# Shaping an antibody interface against a lobster protein

The target is putative arginine N-methyltransferase 9-like 2 from Homarus americanus, possibly a single domain of it.

Target sequence, whose residues carry no prefix: MSGRPTAQGAINGKTKASLVTGSQVAQRHLQEFEWCQQRGDIGRSFSHLSLALCILPHLKTQYYTTYLEVFEDWIAKVEENNGFQESMTIFEVALNHYPDSPDLHHLLAKTLSR

Starting antibody Fv, with heavy (H:) and light (L:) chains each numbered sequentially: VH: QVQLQESGPGLVKPSETLSLTCTVSGFTIGSYFIHWVRQAPGKGLEWLGVIDDRGEAHYNTPFTSRLTISVDTSKNQFSLKLSSVTAADTAVYYCARLRSGTYDHWGQGTLVTVSS VL: EIVLTQSPDFQSVTPKEKVTITCRASQSVSNYIHWYQQKPDQSPKLLIKHATRLASGIPSRFSGSGSGTDFTLTINSLEAEDAATYYCQQTESLLRTFGQGTKLEIK

Predicted structure:
């Protein structure tokens, strides 16, 4: 058993895919998040974690600090490419998950002042 | 604040088992991964392994038969056991927290000397 | 296993000089190369992540470049406190590996 899930590691069977619950889908995203963190794939880390939290919102408290750190890493990378519109989209996603986060509002204000 | 602290015996006899713990605080254990890295005196860094959030450990190839890494989430502790040690296992042992492919926080390290 | 080879192994340097350290990977690691600084009797400290990005709190005299197989760490104006051993690390593989290290000493 490999510790690196891949796209091929996701269940592809038509029957299995049709039986997969939301919890199982979220767990697959968390596994992909783990692999992305191990490797350092920041963008896919953010995407997979965001999707897992969308499916299982009760995980939001547990993953708040992790989400902020992944978000900060991803925003920093996006801003290097002068991607202001993309960064605003990413802020929108994050604030949908954590609308009252003082940390996210602080980061947004900092980004807008540039 | 994020803290990691290694502890264990400073001296282990050859052929015995080296046993270390890494106690962590300032973050939720289940959301992060702790890796073990060692450094023989005067030598470079060597990755040993990691335990994932499902409790599955992954080891560097030379250590697959001798190394056990585990976690006790109720104690905020990660453990390392290395069996059948020799003088070549004398090293400073570190635990480190993974963030996006890198180790953003390290313990202070603990020296383990393997000697009769 | 991905082998990282650093050059030089050792360099004696004068303050304010520009220093360049290289890291060559045995196969492509894209930009999954990171640099650490280790001073005597201290834990390693993250300097550069993903080939080019400064870690938090790292002075701007440090920079990284490269992609694929050839990577460089540059110190543009060496300070006495930069005397340390420097390691590159790849994370393209779960079997992450470090370079053998480059030791910088002050003349």
């Amino acid at each position: 058993m490999s510790g690196r899930p891949t796209a091929q590691g996701a269940i592809n069977g038509k029957t299995k895919a049709s039986l997969v619950t939301g919890s199982q889908v979220a767990q697959r995203h968390l596994q992909e998040f783990e692999w992305c963190q191990q490797r350092g794939d920041i963008g896919r880390s953010f995407s997979h974690l965001s999707l897992a939290l969308c499916i299982l919102p009760h995980l939001k408290t547990q993953y708040y600090t992790t989400y902020l750190e992944v978000f900060e890493d991803w925003i920093a990378k996006v801003e290097e490419n002068n991607g202001f519109q993309e960064s605003m989209t990413i802020f929108e996603v994050a604030l949908n998950h954590y609308p009252d986060s003082p940390d996210l509002h602080h980061l947004l204000a900092k980004t807008l002042s540039r | 604040q994020v803290q990691l602290q290694e502890s264990g015996p400073g001296l282990v006899k050859p052929s015995e088992t080296l046993s270390l713990t890494c106690t962590v605080s300032g973050f939720t254990i289940g959301s992060y991964f702790i890796h073990w890295v060692r450094q023989a005196p005067g030598k470079g860094l060597e990755w040993l392994g990691v335990i994932d959030d499902r409790g599955e450990a992954h080891y560097n190839t030379p250590f697959t038969s001798r190394l056990t890494i585990s976690v006790d989430t109720s104690k905020n502790q990660f453990s390392l056991k290395l069996s059948s040690v020799t003088a070549a296992d004398t090293a400073v042992y570190y635990c480190a927290r993974l963030r996006s492919g890198t180790y953003d926080h390290w313990g202070q390290g603990t020296l383990v000397t393997v000697s009769s | 296993e991905i082998v990282l080879t650093q050059s030089p192994d050792f360099q004696s340097v004068t303050p304010k000089e520009k220093v360049t350290i290289t890291c060559r990977a045995s196969q492509s690691v894209s930009n999954y190369i990171h640099w650490y600084q280790q001073k005597p009797d201290q834990s390693p400290k993250l300097l550069i992540k993903h080939a080019t990005r400064l870690a938090s709190g790292i002075p701007s005299r440090f920079s990284g470049s490269g992609s694929g197989t050839d990577f460089t760490l540059t110190i543009n104006s060496l300070e006495a406190e930069d005397a340390a051993t420097y390691y590159c690390q790849q994370t393209e593989s779960l079997l992450r590996t470090f370079g053998q290290g480059t030791k910088l000493e002050i003349k």

All structures and outcomes described here are computed predictions, and none has been measured.

## The light-chain edge and the contact with Gln38

Trial 1 makes the mutation L:Y32N, which is strongly disfavored by the calculation. In the starting design, this CDR-L1 tyrosine lies against the target's Arg39, Gly40 and Asp41, where a helix runs into a loop. With asparagine, the complex cannot be modelled reliably. The short amide probably fails to cover the surface that the ring spans. The starting design remains the incumbent, the best design so far and the basis for the next trial.

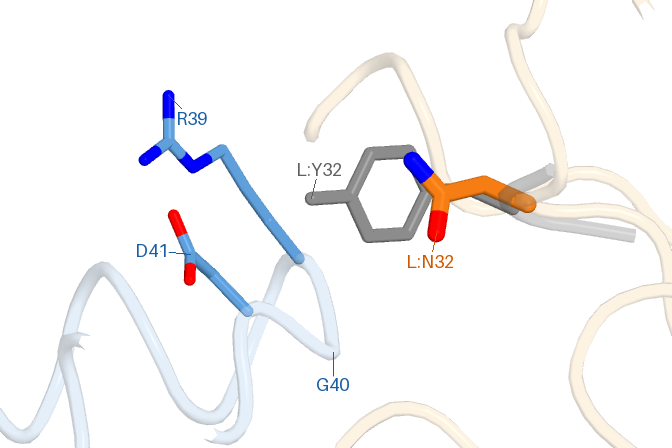
L:Y32N beside target Arg39, Gly40 and Asp41, with the old side chain in gray, the new one in orange and the target's residues in blue. Each close-up shows one of several predicted models, with close polar atoms joined by dashes; the discussion ignores those that don't recur across predictions.

Trial 2 tests H:H35L and gives a large predicted loss. H:His35 in CDR-H1 forms a hydrogen bond with the target's Gln38, which a leucine side chain cannot do. The variant has no dependable binding geometry to inspect, but leaving the glutamine's amide without this partner is a plausible cost. Histidine stays.

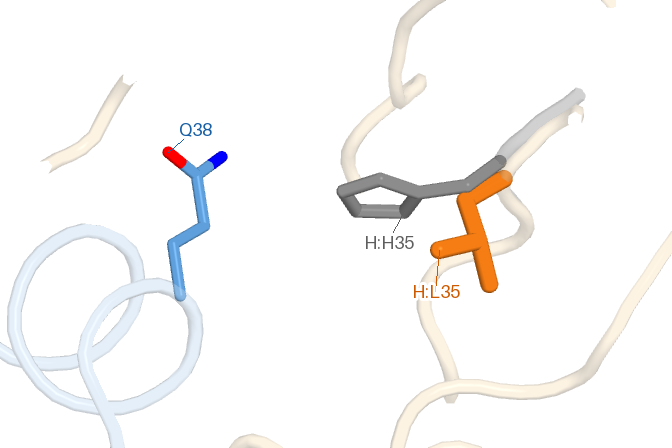
H:H35L with target Gln38.

## Heavy-chain loops facing Glu34 and Glu69

In trial 3, H:F33Y underperforms in silico. The CDR-H1 phenylalanine rests against the target's Glu34, and tyrosine keeps that contact while adding a hydrogen bond to it. Elsewhere, however, the backbone of H:Ser100 loses its hydrogen bond to Gln37. Accommodating the hydroxyl may shift the fit enough to outweigh the new bond, and the mutation is dropped.

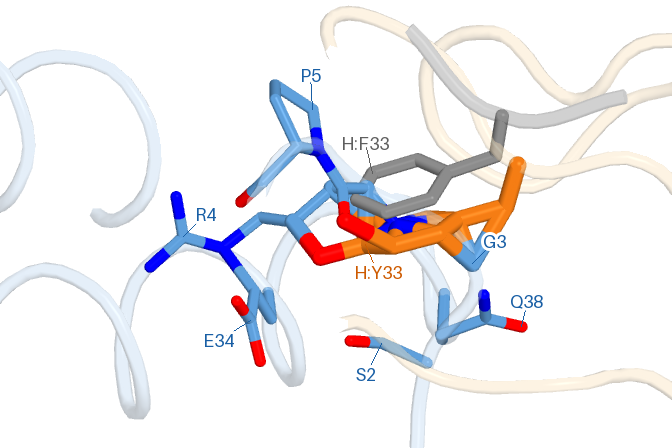
H:F33Y near target Glu34, Gln38 and the stretch from Ser2 to Pro5.

Trial 4 introduces H:Y32F, and predicted binding is improved. This CDR-H1 tyrosine touches the target's Glu69 and hydrogen-bonds to it, whereas the phenylalanine has no persistent contact at this stage. H:Arg99 also loses its salt bridge to Glu69. In exchange, H:Thr28 gains a hydrogen bond to the backbone of Gln62, and H:Arg54 settles against Gln31. The benefit therefore seems indirect, perhaps a small repositioning of the heavy-chain loops. This variant becomes the incumbent.

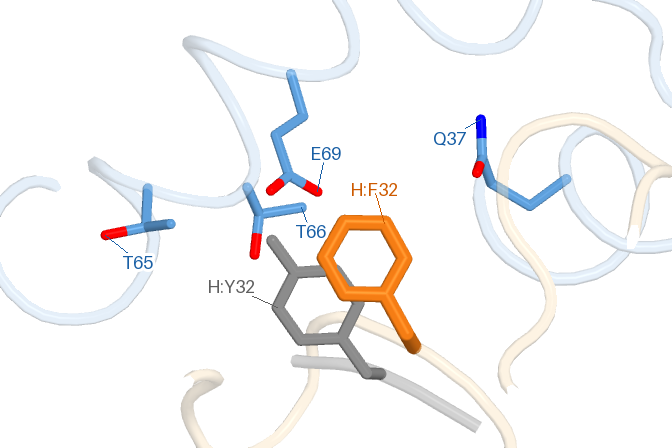
H:Y32F among target Gln37, Thr65, Thr66 and Glu69.

The mutation in trial 5, H:D53S, is predicted to stabilize the complex. The CDR-H2 aspartate holds a negative charge close to the target's Glu34. Serine removes that charge and hydrogen-bonds to the glutamate through both side chain and backbone. In addition, the H:Ser31 backbone bonds to Thr66, and H:Arg99 recovers its salt bridge to Glu69. Replacing a repelling group with a hydrogen-bond donor is the likely reason for the gain, and the mutation is carried forward.

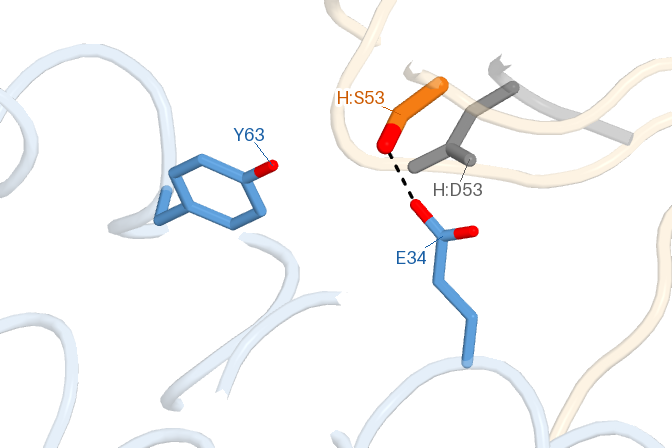
H:D53S with target Glu34 and Tyr63.

## The first loop of each chain

Trial 6 combines H:G30P, H:I34L and L:Y32R, leaving predicted binding essentially unchanged. Proline gives up the backbone hydrogen bond from H:Gly30 to the target's Tyr63 and only grazes Tyr63 and Thr66. Neither H:Ile34 nor its replacement engages the target steadily. L:Arg32 forms a salt bridge with Asp41 and bonds to the backbone of Arg39, but also lies against that residue's like charge. Nearby, L:His50 trades its hydrogen bond to Gly40 for simple contact. Gains and losses may cancel, and none of these mutations is kept.

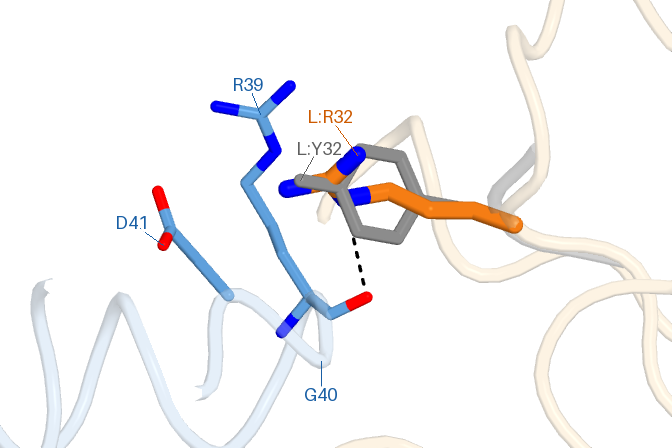
L:Y32R beside target Arg39, Gly40 and Asp41.

Trial 7 combines H:T28P, H:G30S and H:S31G in CDR-H1, and the set is favored by the calculation. Where H:Thr28 only brushes the target's Gln62, proline sits against Thr65. H:Ser30 contacts Gln62, and the backbone hydrogen bond at this position moves from Tyr63 to Thr66. H:Gly31 surrenders the serine's bonds to Gln62 and Thr66 and just skims Phe33, Tyr63 and Thr66. H:Ser53 also loses its backbone bond to Glu34.

Proline restricts a backbone while glycine frees it, so together these changes may let the loop follow the target helix more comfortably. No single mutation can be credited, and all three enter the incumbent.

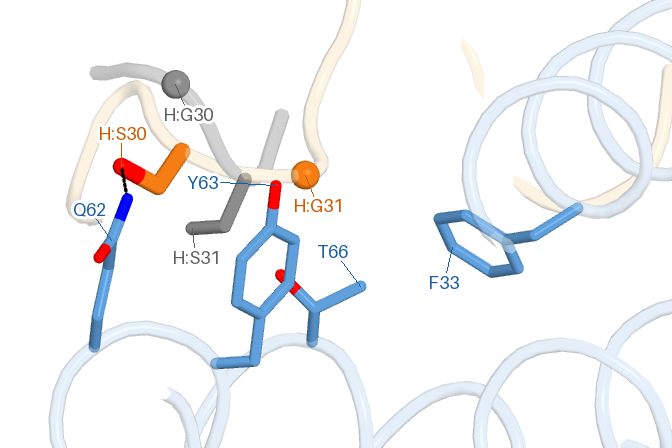
H:S31G and H:G30S with target Phe33, Gln62, Tyr63 and Thr66.

## The tip of CDR-H3

Trial 8, H:G101A, brings a large predicted loss. Alanine preserves the glycine's backbone-to-backbone hydrogen bond with the target's Gln37 and adds contact with Arg39, while L:His50 gains contact with Gly40. But the adjacent H:Ser100 loses its hydrogen bonds to Gln37 and Asp73, along with its contact with Ile42. Even a methyl group appears enough to displace the loop tip, whether by crowding or by restricting backbone angles. Glycine is retained.

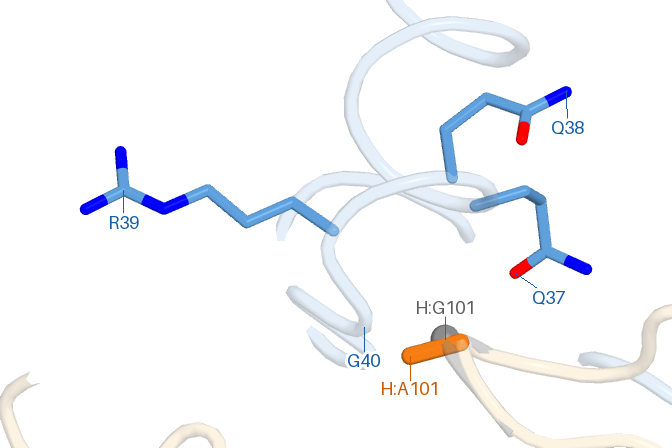
H:G101A next to target Gln37, Gln38, Arg39 and Gly40.

With H:S100N in trial 9, predicted binding stays about level. Asparagine reproduces the serine's hydrogen bonds to the target's Gln37 and Asp73 and its contact with Ile42. It adds a backbone bond to Gln37 and closer contact with Asp73, without evident benefit. Either neutral polar residue seems able to do the job, and the incumbent keeps serine.

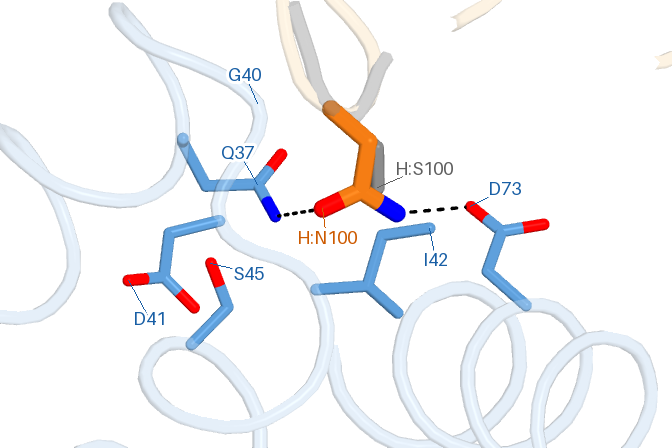
H:S100N with surrounding target residues, including Gln37, Ile42 and Asp73.

Trial 10 applies H:R99I, H:S100D and H:G101T, which are predicted to destabilize the complex severely. No trustworthy arrangement emerges, so any explanation rests on the old contacts. Isoleucine cannot replace the salt bridges from H:Arg99 to the target's Glu69, Glu72 and Asp73. Aspartate would bring a negative charge toward Asp73, and threonine adds bulk where alanine is already disfavored. Each could contribute, and the set is discarded.

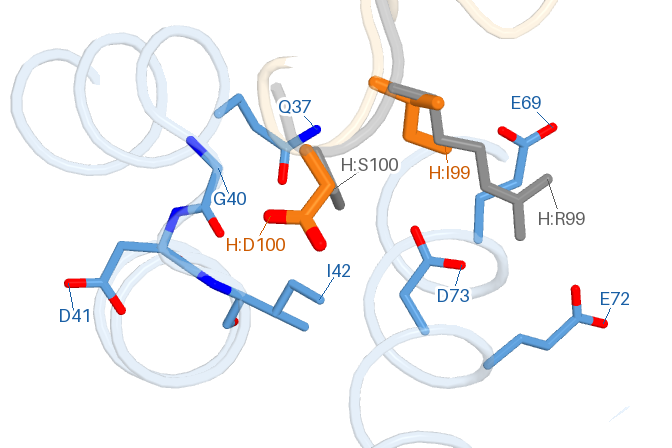
H:S100D and H:R99I, overlaid on the earlier design's pose, near target Gln37, Ile42, Glu69, Glu72 and Asp73.

## CDR-L3 and CDR-H1 on either flank

Trial 11 makes L:T91S, and the calculation shows no clear preference. Like threonine, serine at this CDR-L3 position lies against the target's Arg39 and hydrogen-bonds to its backbone, suggesting that the methyl group is dispensable. Elsewhere, H:Ser53 regains its backbone bond to Glu34 and L:His50 meets Gly40, while H:Ser100 loses touch with Ile42. The incumbent stands.

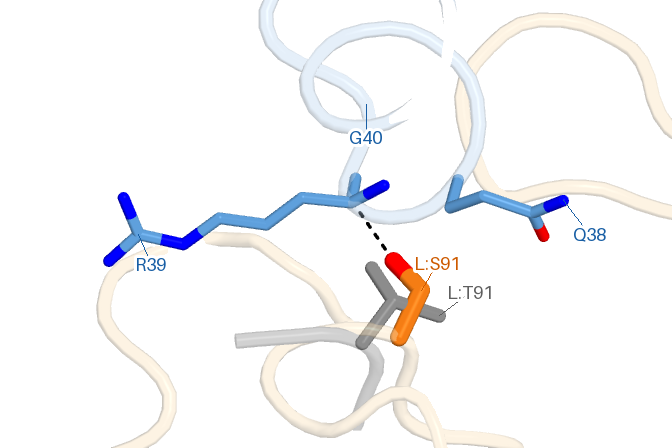
L:T91S with target Gln38, Arg39 and Gly40.

In trial 12, H:G31D reduces predicted binding. Unlike the lightly touching glycine, aspartate hydrogen-bonds to the target's Gln62 and Thr66 and leans on Tyr63. Yet H:Ser30 loses contact with Gln62, as does H:Ser100 with Ile42. The loop may need glycine's flexibility, or the new bonds may not repay the cost of stripping water from a charged group. Glycine stays, even though it makes less contact.

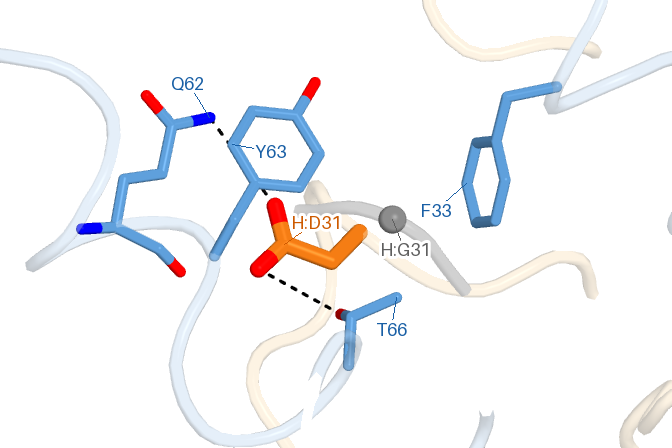
H:G31D among target Phe33, Gln62, Tyr63 and Thr66.

Trial 13 joins H:S100N, L:T91S and L:L94N, and performs about as well as the incumbent in silico. The first two preserve the existing contacts, as they do individually. L:Asn94 gives up the leucine's contacts with the target's Trp35 and Gln38, while L:Arg96 draws against Gln38 and the H:Ser53 backbone bonds to Glu34. The leucine thus appears replaceable, at least in this combination. These mutations are not adopted.

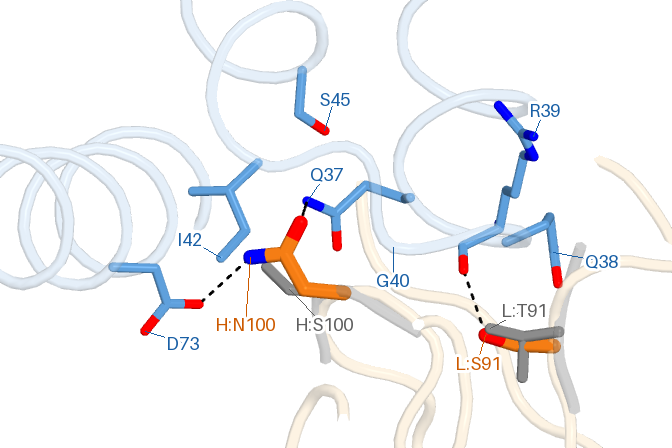
H:S100N and L:T91S near target Gln37, Gln38, Arg39, Ile42 and Asp73.

## The base of CDR-H3 and the neighboring light chain

Trial 14 tests H:R97A, H:L98T and L:R53N, and predicted binding is sharply reduced. In the incumbent, H:Arg97 forms a salt bridge with the target's Glu69, and H:Leu98 nestles against Gln37 and Gln38. L:Arg53 in CDR-L2 lies along Lys77 and Glu80 and pairs with the latter's charge. The variant cannot be placed on the target with confidence. Removing positive charges opposite an acidic helix is a likely cost, though it cannot be separated from the loss of leucine. The incumbent is unchanged.

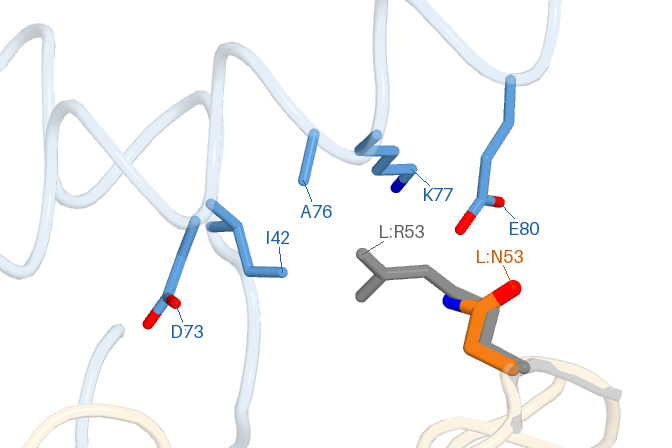
L:R53N, overlaid on the earlier design's pose, with target Ile42, Asp73, Ala76, Lys77 and Glu80.

In trial 15, the combination of H:L98E, L:H34W and L:R53F underperforms in silico by a wide margin. Again the modelled arrangement is too uncertain to give new contacts. Glutamate would put a charge into the leucine's site, tryptophan could crowd the spot where L:His34 lightly meets the target's Arg39, and phenylalanine cannot form the salt bridge to Glu80. Which matters most is unresolved, and all are dropped.

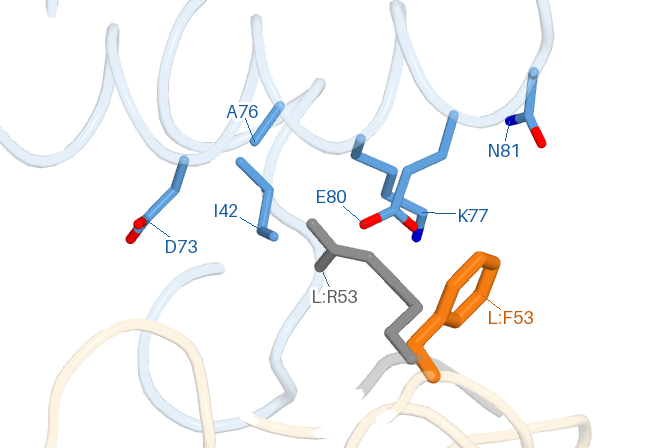
L:R53F with nearby target residues, including Ile42, Lys77 and Glu80.

Trial 16, H:L98I, yields neither a clear predicted gain nor a loss. Isoleucine keeps the leucine's contact with the target's Gln37 but loses that with Gln38. H:Phe33 now reaches Gln38, while L:Arg96 loses its hydrogen bond to that side chain. The site seems to accommodate a similar hydrophobic residue through small adjustments. Leucine remains.

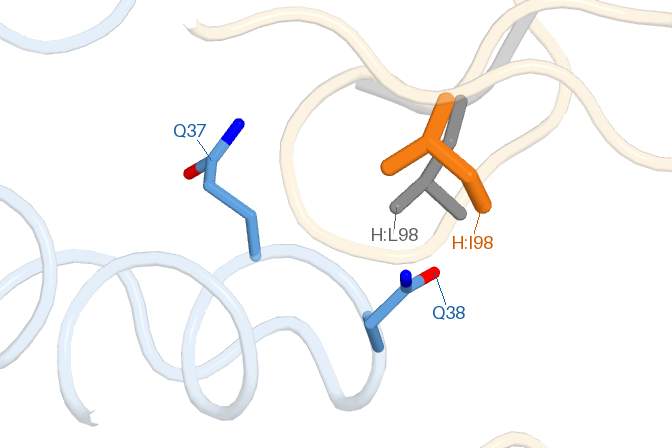
H:L98I with target Gln37 and Gln38.

## The whole interface

The best design is the incumbent from trial 7, which carries H:T28P, H:G30S, H:S31G, H:Y32F and H:D53S with the original light chain. Its predicted binding is greatly improved over the start, and its interface is modelled with confidence. In this setting H:Phe32 rests against the target's Thr65, Thr66 and Glu69, contacts it lacks when first introduced.

Final sequence: VH: QVQLQESGPGLVKPSETLSLTCTVSGFPISGFFIHWVRQAPGKGLEWLGVIDSRGEAHYNTPFTSRLTISVDTSKNQFSLKLSSVTAADTAVYYCARLRSGTYDHWGQGTLVTVSS VL: EIVLTQSPDFQSVTPKEKVTITCRASQSVSNYIHWYQQKPDQSPKLLIKHATRLASGIPSRFSGSGSGTDFTLTINSLEAEDAATYYCQQTESLLRTFGQGTKLEIK

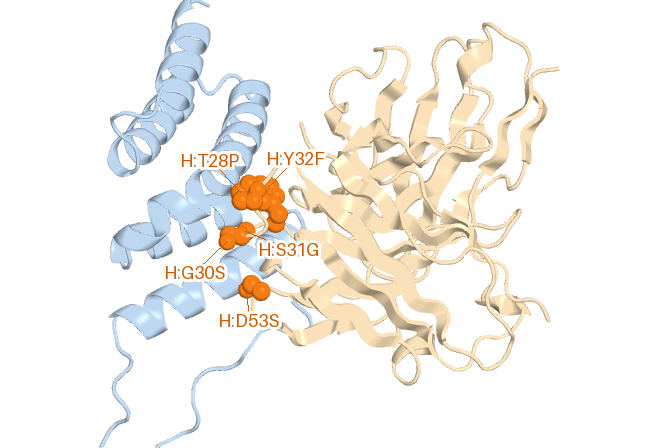
The whole final complex, with the target in pale blue, the binder in pale orange and the side chains that differ from the start as orange spheres.

The predictions favor positive charge opposite the target's acidic helix: H:Arg97 and H:Arg99 at the patch formed by Glu69, Glu72 and Asp73, and L:Arg53 at Glu80. The evidence for these arginines comes from their contacts and from combined mutations only. Facing Glu34, the calculation prefers the neutral donor H:Ser53 to aspartate, and H:Phe33 to tyrosine.

Around the target's Gln37 to Ile42, the favored binder keeps the polar H:His35, the minimal H:Gly101 and a large side chain such as L:Tyr32. There is room for an aliphatic alternative at H:Leu98 and for small, neutral polar ones at H:Ser100 and L:Thr91. Along Gln62 to Glu69, it has H:Phe32 and the combination of H:Pro28, H:Ser30 and H:Gly31.

The predictions argue against adding bulk at H:Gly101, putting leucine in place of H:His35, shortening L:Tyr32 to asparagine, or placing aspartate at heavy-chain positions 31 and 53. They also caution against judging a mutation by its own new contacts, since those can come at the expense of contacts elsewhere.